# Reviewing an antibody Fv against a NIPSNAP family protein

Target, a NIPSNAP family protein from Alphaproteobacteria: MRYELRIYEPQEGRAEALRQRFEQHVLRIFPRHGIEVVGVFAPEPADGRLCYLTRFPDGAASEAAWARFNADAEWRDIKAASEREAGGPLMKAQSVTVLAALRPELALG

Starting Fv: VH: EVQLVESGGGLVKPGGSLKLSCAASGFIVSKKDMSWVRQSPEKRLEWVAEVKKYGGLKYYPDTLTGRFTISRDNAKNTLYLEMTSLRSEDTAMYYCASDVKNKNYWGQGTLVTVSA VL: DIVMTQSPSSLAVSVGEKVTMSCRSSQSLLLGEDGDNALAWFQQKPGQSPKMLIYWATYRESGVPDRFTGSGSGTDFTLTISSVQAEDLAVYYCKQDYKTPTFGGGTKLEIK

Backbone model:
């Protein structure tokens, strides 16, 4: 079981737009492509960043799932529309940390 | 107007130390990610340090870890790079850089020369 | 570390000509979930500090002329200048920040 911790940093002034796009659209589209979200988080105190954890059977499954998501026509339209409205991309940066449970019984259920 | 002005460069012998400053205006340094980038005499660019606005986390290349320290003084609105155990390969123009209002800014640089 | 390779190392063109230069990374810079790539292009004119032209492979920085276009995805990226001007004399660098940031070796553009 492979986990991926992803952290999105918004462009200045675009944190709310980024969060809303994620919550209203991205989370709905993820299951279509086998992207299982285990949790969605924000730092405390809130600073505009968005953190979430995904889970996959292995790295090949992850790579394939993200490729399908990237090619999704509905997602491409939503991304383009949100960027036109904002005047540019909503994200400034993102990070991915690949994780595995220290032991099988400590994995998320 | 956003400005970044580096200072504190100079000639130093191998094994020596130097502390560079980057005075910022037009924004608050603690509210931005801030970076140091150097350019060798051969014109190669190398990232050397970053401090994140989020939690003040500091990052360095493995080759520089333990020798270079990035820091900031919020009262003076200034970013620093403290360099120790300097070597001839550290000779470079040192720039500070940041993104402010979704635009990338660099200072003019300060020259560090490490020579016997 | 991700190795960034630029080509050619230098080229010379006349004003008004189209210029294409290449940047290749040792691994994919595609961020995966939205199709953006962690690749930027910088211009450094003689005696000046670097200036960002393009970020995330294709987005033009504000104030950068339309003649500058970034393209490519994954490991292969191109900067195109559609009609070179005299003021475009510079060294052009690519940079990735998918991981620990690294720069390419640069492409020197000269005007005949």
């Amino acid at each position: 079981m492979r986990y991926e911790l992803r952290i999105y940093e918004p462009q200045e002034g675009r944190a709310e737009a980024l969060r809303q796009r994620f919550e209203q659209h991205v989370l709905r589209i993820f299951p279509r492509h086998g992207i299982e979200v285990v949790g969605v988080f924000a730092p405390e105190p809130a600073d505009g960043r968005l953190c979430y954890l995904t889970r996959f059977p292995d790295g090949a499954a992850s790579e394939a799932a993200w490729a399908r998501f990237n090619a999704d026509a509905e997602w491409r339209d939503i991304k383009a529309a949100s960027e036109r409205e904002a005047g540019g991309p909503l994200m400034k940066a993102q990070s991915v940390t690949v994780l595995a449970a220290l032991r099988p019984e400590l994995a998320l259920g | 107007e956003v400005q970044l002005v580096e200072s504190g460069g100079g000639l130093v012998k191998p094994g020596g130390s130097l502390k560079l400053s980057c005075a910022a205006s037009g924004f608050i340094v603690s509210k931005k990610d801030m970076s140091w980038v150097r350019q060798s005499p051969e014109k190669r660019l190398e990232w050397v340090a970053e401090v994140k606005k989020y939690g003040g986390l500091k990052y360095y290349p493995d080759t520089l870890t333990g020798r270079f320290t990035i820091s900031r003084d919020n009262a003076k609105n200034t970013l620093y790079l403290e360099m120790t155990s300097l070597r001839s390969e550290d000779t470079a123009m040192y720039y500070c850089a940041s993104d402010v209002k979704n635009k990338n800014y660099w200072g003019q640089g300060t020259l560090v020369t490490v020579s016997a | 570390d991700i190795v960034m390779t630029q080509s050619p190392s230098s080229l010379a063109v006349s004003v008004g000509e189209k210029v294409t230069m290449s940047c290749r990374s040792s691994q994919s810079l595609l961020l995966g979930e939205d199709g953006d790539n962690a690749l930027a292009w910088f211009q450094q004119k003689p005696g000046q500090s670097p200036k960002m032209l393009i970020y995330w492979a294709t987005y033009r920085e504000s104030g950068v002329p339309d003649r500058f276009t970034g393209s490519g995805s994954g490991t292969d990226f191109t900067l195109t200048i559609s009609s070179v001007q005299a003021e475009d004399l510079a060294v052009y660098y690519c940079k990735q920040d998918y991981k620990t940031p690294t720069f390419g070796g640069g492409t020197k553009l000269e005007i005949k």

Numbering is sequential along each chain. Binder residues carry VH or VL, and bare residue names belong to the target. All structures and binding effects here are model predictions, so experiments might show something different.

The VH loops meet a charged patch formed by E9, Q11, E12, D47, R49 and K92. VL CDR-L1 lies against R6 and Y8 on a strand and the helical residues W66, F69, N70, W75 and K79, while the CDR-L2 region covers E83 and P89 through K92. Each mutant is compared with the parent, meaning the best design so far.

## VH K32→H

VH K32, in CDR-H1, forms a salt bridge with E12. With histidine there, the binder's predicted hold on the target is about unchanged, and the parent stays. The shorter, mostly neutral side chain only grazes E12, suggesting that the bridge contributes little.

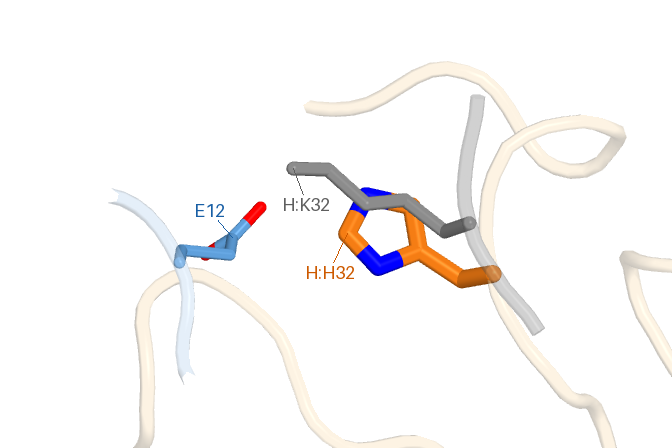
VH K32→H beside E12, with the old side chain gray, the new one orange and target residues blue. The close-ups each come from a single predicted structure, whose polar contacts are dashed; some don't hold up in repeat predictions, and the text doesn't count them.

## VH Y54→W, VH N102→Y and VL D36→Y

VH Y54 in CDR-H2 rests against E9, D47 and R49. VH N102 in CDR-H3 touches Q11 and E12 and hydrogen-bonds to the E12 backbone. VL D36 in CDR-L1 pairs with K79, close to the like-charged E83. If the binder takes on all three swaps, its engagement will likely be impaired. The mutant has no reliable pose and is dropped. The added bulk may not fit, but no single swap can be blamed.

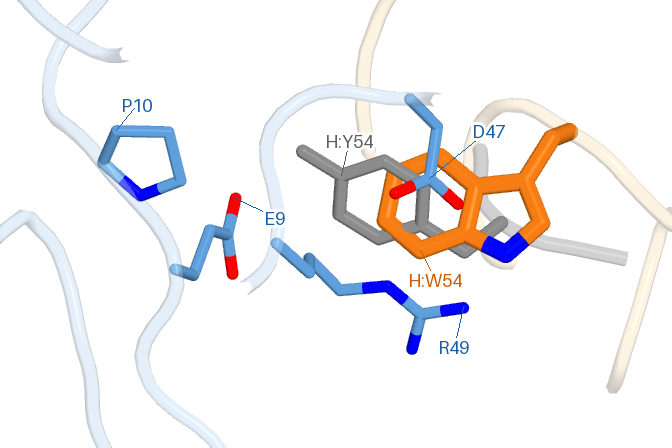
VH Y54→W overlaid on the parent's pose, with E9, P10, D47 and R49.

## VH Y54→L

This swap changes only the ring lying on E9, D47 and R49. With leucine, the binder is predicted to bind more loosely than the parent, which stays. No dependable pose emerges, so any explanation is tentative, but a branched side chain may be a poor substitute for a flat ring.

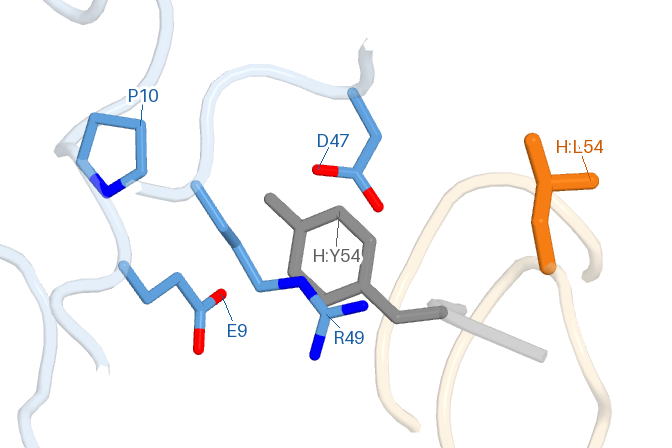
VH Y54→L placed on the parent's pose, near E9, P10, D47 and R49.

## VL E33→A

VL E33, in CDR-L1, makes a salt bridge with R6, hydrogen-bonds to Y8, lies against Y8, W66 and F69, and bonds to W75 through its backbone. What alanine does is boost predicted binding, and this mutant becomes the parent.

Alanine keeps only the packing against Y8 and W66, and VL D34 now sits near the like-charged E83. The contacts alone do not explain the gain. Plausibly, stripping water from a carboxylate among aromatic rings costs more than its polar bonds repay.

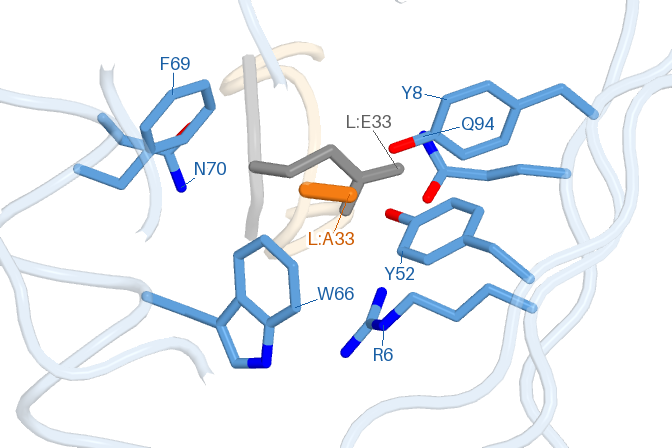
VL E33→A among R6, Y8, Y52, W66, F69, N70 and Q94.

## VH K32→H on the VL A33 parent

VH K32 still pairs with E12 in this parent. The modelled interaction between the target and the histidine mutant is essentially unaffected, so lysine stays. Histidine again makes only glancing contact with E12, supporting the idea that this bridge is dispensable.

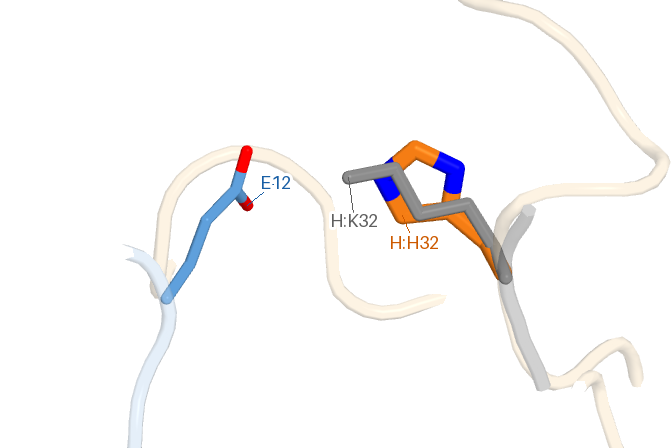
VH K32→H next to E12.

## VH Y54→D

Aspartate replaces the ring that covers E9, D47 and R49. With this swap, the predicted hold loosens, and the parent stays. VH D54 makes no lasting contact, although VL D34 is no longer close to E83. A short acid probably cannot cover the patch, and E9 and D47 may repel it.

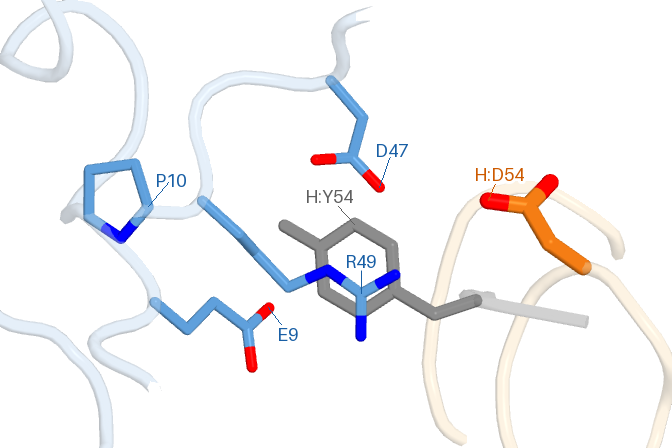
VH Y54→D with E9, P10, D47 and R49.

## VH Y54→Q

Glutamine puts a neutral polar group in place of the same ring on E9, D47 and R49. If the binder takes it on, engagement will likely be weakened, so tyrosine stays. VH Q54 finds no stable partner, and a new backbone hydrogen bond from VL L31 to Q94 does not compensate. Since a neutral residue also loses, the missing ring looks like the common cause.

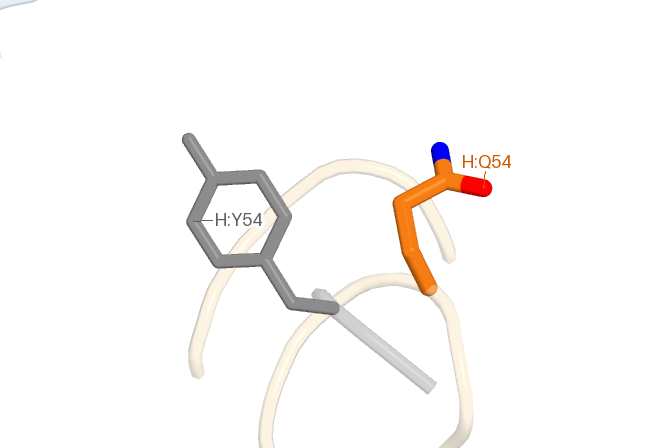
VH Y54→Q with the parent laid onto the mutant's pose, where no target residue is close enough to draw.

## VL D36→R

VL D36 bridges to K79 while sitting near E83. With arginine, the binder is predicted to bind far more loosely than the parent, and the swap is discarded. No trustworthy pose is found. Arginine might seem suited to E83, but it gives up the K79 pairing and probably sets a bulky positive group against that lysine.

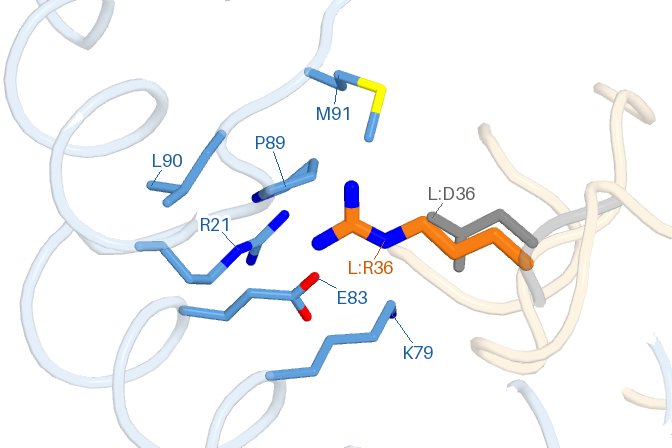
VL D36→R superposed on the parent's pose, with R21, K79, E83, P89, L90 and M91.

## VL G32→L

In the parent, VL G32 of CDR-L1 makes a backbone hydrogen bond to N70. Leucine here raises predicted binding, and the mutant becomes the parent. VL L32 keeps that bond and adds packing against W66, while VL D34 loses contact with K79 and VL W56 with M91. Covering the tryptophan with a nonpolar side chain likely outweighs those losses.

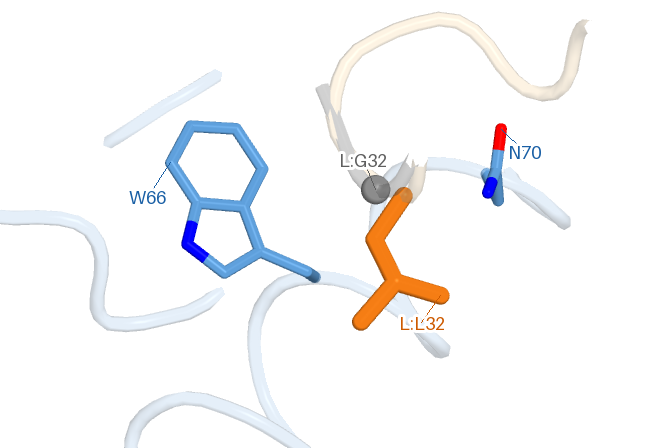
VL G32→L beside W66 and N70.

## VH D33→L

VH D33, in CDR-H1, lies close to the like-charged E9. The predicted interaction suffers in the leucine mutant, so aspartate stays. Leucine has no persistent target contact, while VH D99 gains a salt bridge with K92 and VL W56 regains M91. These contacts do not account for the loss. The aspartate may help organize the binder's own loops.

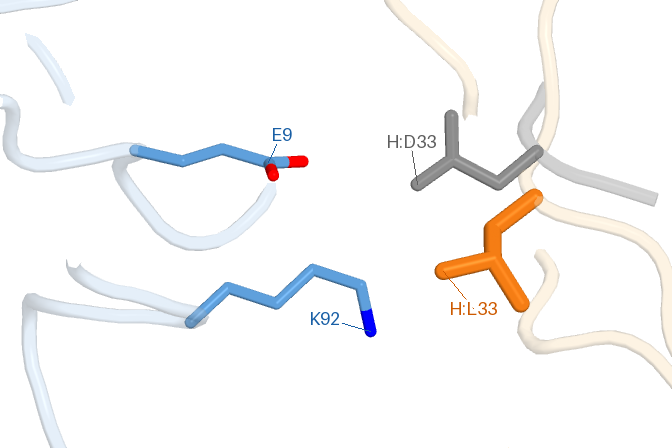
VH D33→L near E9 and K92.

## VH N102→D, VL A33→E and VL Y55→R

VH N102 touches Q11 and E12 and bonds to the E12 backbone, VL A33 sits against Y8 and W66, and framework residue VL Y55 rests on P89. With these swaps, the predicted hold loosens sharply, and the parent stays.

The mutant has no credible pose. It puts an acid near E12, returns glutamate to the aromatic site and sets a charge against proline. Each could hurt, but only the VL 33 exchange has been tested alone, in the opposite direction.

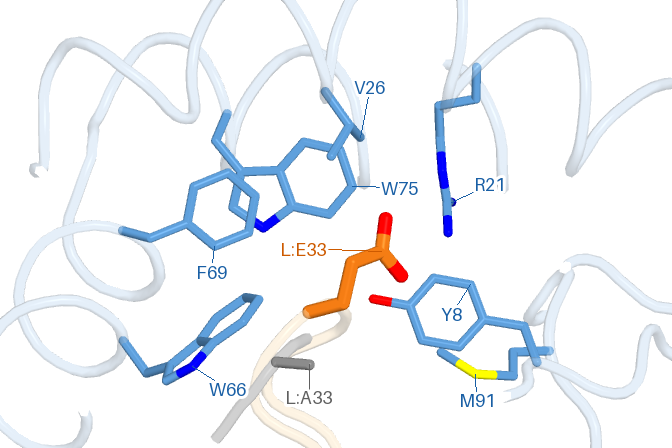
VL A33→E with Y8, R21, V26, W66, F69, W75 and M91.

## VL G35→Q

VL G35, in CDR-L1, hydrogen-bonds to N70 through its backbone. If the binder takes on glutamine, engagement will likely be impaired, so glycine stays. VL Q35 lies against N70 and bonds to its backbone, and VL W56 regains M91. The loss despite these contacts suggests that the loop needs a shape that glycine adopts more easily.

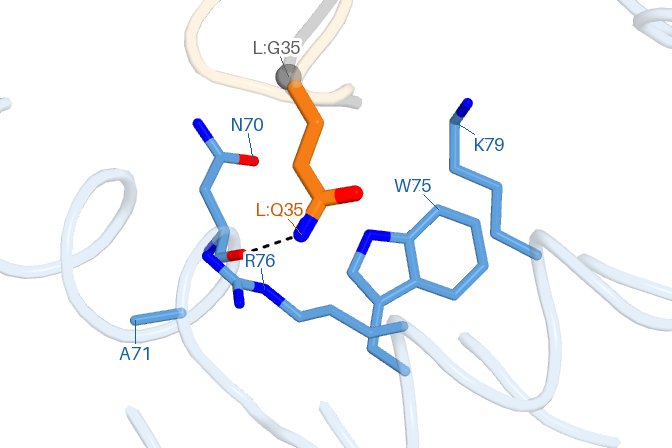
VL G35→Q near N70, A71, W75, R76 and K79.

## VH G55→E

VH G55, in CDR-H2, has no regular contact with the target. With glutamate, the binder is expected to bind much like the parent, and the swap is not kept. VH E55 does form a salt bridge with R49, but competition from water may leave little net gain.

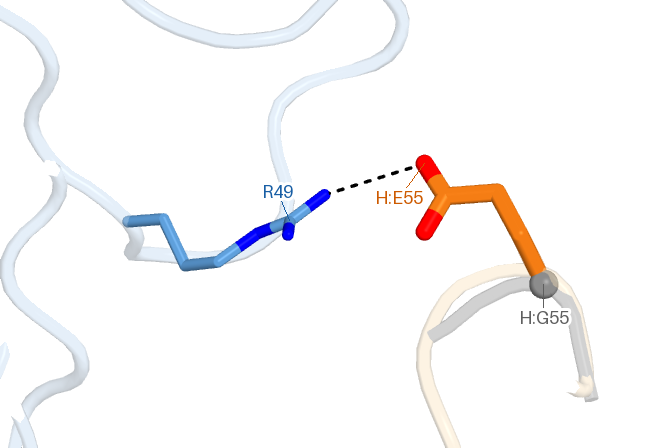
VH G55→E beside R49.

## VH Y54→L on the VL L32/A33 parent

VH Y54 still lies across E9, D47 and R49. Leucine reduces predicted binding on this parent too, and is dropped. This time a pose is available: leucine reaches D47 and R49 but misses E9, while VL W56 regains M91. Incomplete coverage of the patch is a likely reason.

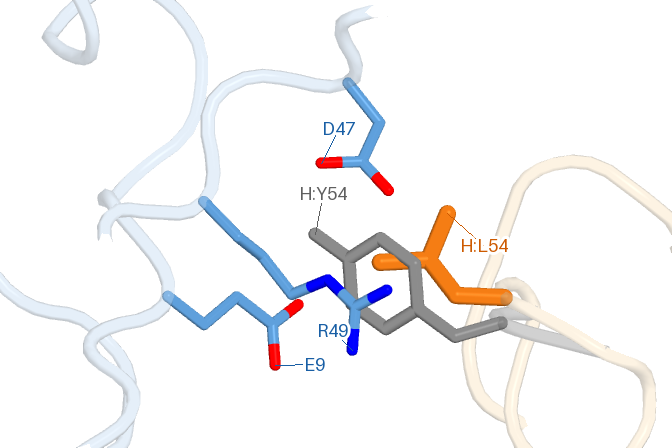
VH Y54→L with E9, D47 and R49.

## VH K32→H, VL L32→G and VL T100→G

VH K32 pairs with E12, VL L32 lies on W66 and bonds to N70, and VL T100 in CDR-L3 makes no sustained contact. The modelled interaction suffers in this mutant, and the parent stays.

VH H32 only brushes E12, VL G32 keeps the N70 bond but loses W66, and VL G100 remains unengaged. VL D34 and VL W56 recover K79 and M91, and VH K53 approaches the like-charged K92. Given the earlier single swaps, losing leucine is the likeliest cause, though VL T100→G is untested alone.

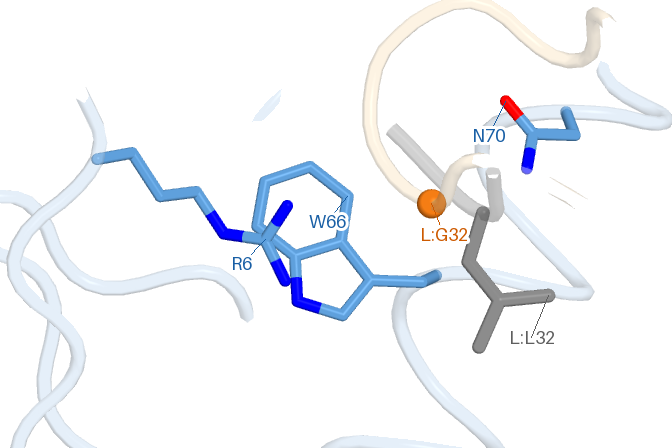
VL L32→G with R6, W66 and N70.

## VH G55→E, VH L57→K and VL Y59→H

Neither VH G55 nor VH L57 in CDR-H2 has a steady partner. VL Y59, in CDR-L2, hydrogen-bonds to K79 and E83 and rests against E83 and P89. With all three swaps, the predicted hold tightens, and this mutant becomes the parent.

VH E55 bridges to R49, VH K57 stays unengaged, and VL H59 retains only P89. VH K52 replaces VH K53 as the partner of E9, and VH D99 gains a salt bridge with K92. Better charge pairing may explain the gain, but VH G55→E alone was neutral and the other swaps are not isolated.

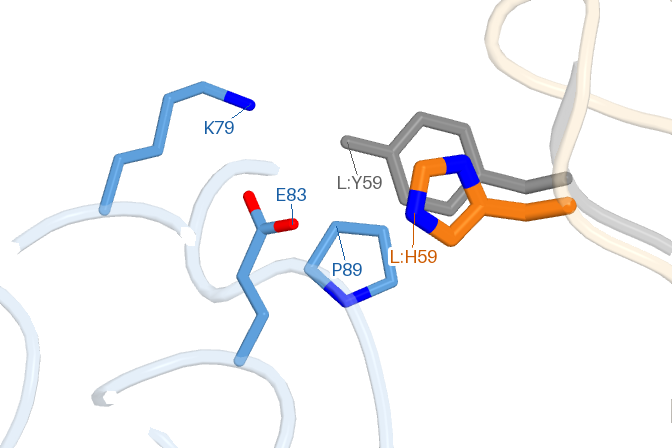
VL Y59→H beside K79, E83 and P89.

## VL G35→L

VL G35 still makes its backbone bond to N70. If the binder takes on leucine here, engagement will likely be weaker, so the parent stays. Leucine touches N70, R76 and K79, but the backbone bond is gone. With polar and nonpolar replacements both losing, glycine's small size or flexibility probably matters.

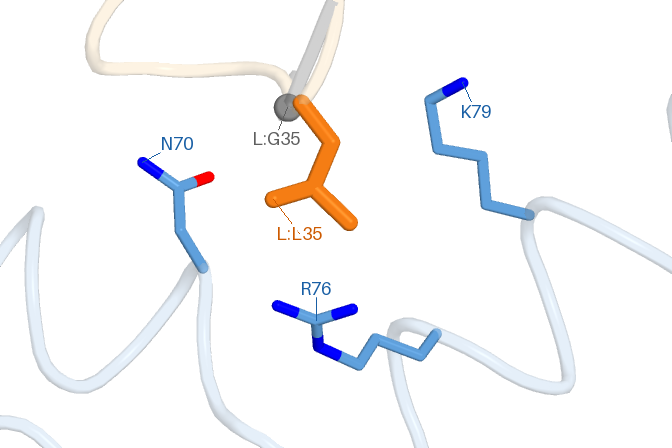
VL G35→L against N70, R76 and K79.

## VH Y54→F

This swap removes just the hydroxyl from the ring on E9, D47 and R49. The mutant is predicted to bind about as well as the parent, which stays. Phenylalanine preserves that packing, E9 switches from VH K52 back to VH K53, and VH D99 loses its packing against K92. The ring appears to matter more than the hydroxyl.

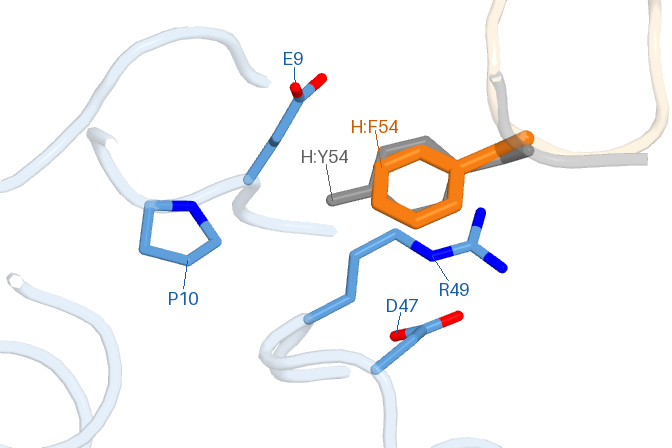
VH Y54→F with E9, P10, D47 and R49.

## The best design and what the target wants

The best design carries VH G55→E, VH L57→K, VL G32→L, VL E33→A and VL Y59→H. It has a confidently modelled interface and is predicted to bind far better than the starting Fv.

Final Fv: VH: EVQLVESGGGLVKPGGSLKLSCAASGFIVSKKDMSWVRQSPEKRLEWVAEVKKYEGKKYYPDTLTGRFTISRDNAKNTLYLEMTSLRSEDTAMYYCASDVKNKNYWGQGTLVTVSA VL: DIVMTQSPSSLAVSVGEKVTMSCRSSQSLLLLADGDNALAWFQQKPGQSPKMLIYWATHRESGVPDRFTGSGSGTDFTLTISSVQAEDLAVYYCKQDYKTPTFGGGTKLEIK

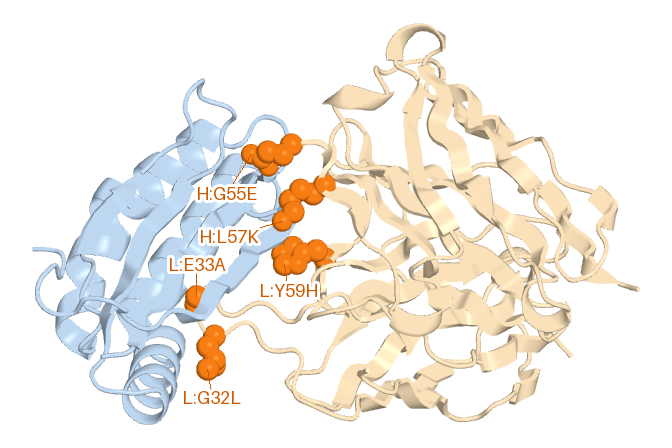
The whole final complex, with the target pale blue, the binder pale orange and side chains that differ from the start as orange spheres.

The predictions favor nonpolar side chains facing W66: leucine at VL 32, which also reaches A67 and N70 in the final model, and alanine rather than glutamate at VL 33. Further along that loop, they favor glycine at VL 35 and aspartate at VL 36, paired with K79. On VH, they favor tyrosine or phenylalanine at position 54 across E9, D47 and R49, and aspartate over leucine at 33.

VH E55, VH K57 and VL H59 are supported only as a set. VH N102 against Q11 and E12, and VL Y55 and VL W56 against P89, are sensible to retain, although none was varied alone. VH 32 accepts lysine or histidine.

The predictions argue against leucine, aspartate or glutamine at VH 54, glutamine or leucine at VL 35, and especially arginine at VL 36. Salt bridges are an unreliable guide on this surface: adding one to R49 or losing one to E12 barely changes predicted binding, and the swap that removes the one to R6 improves it.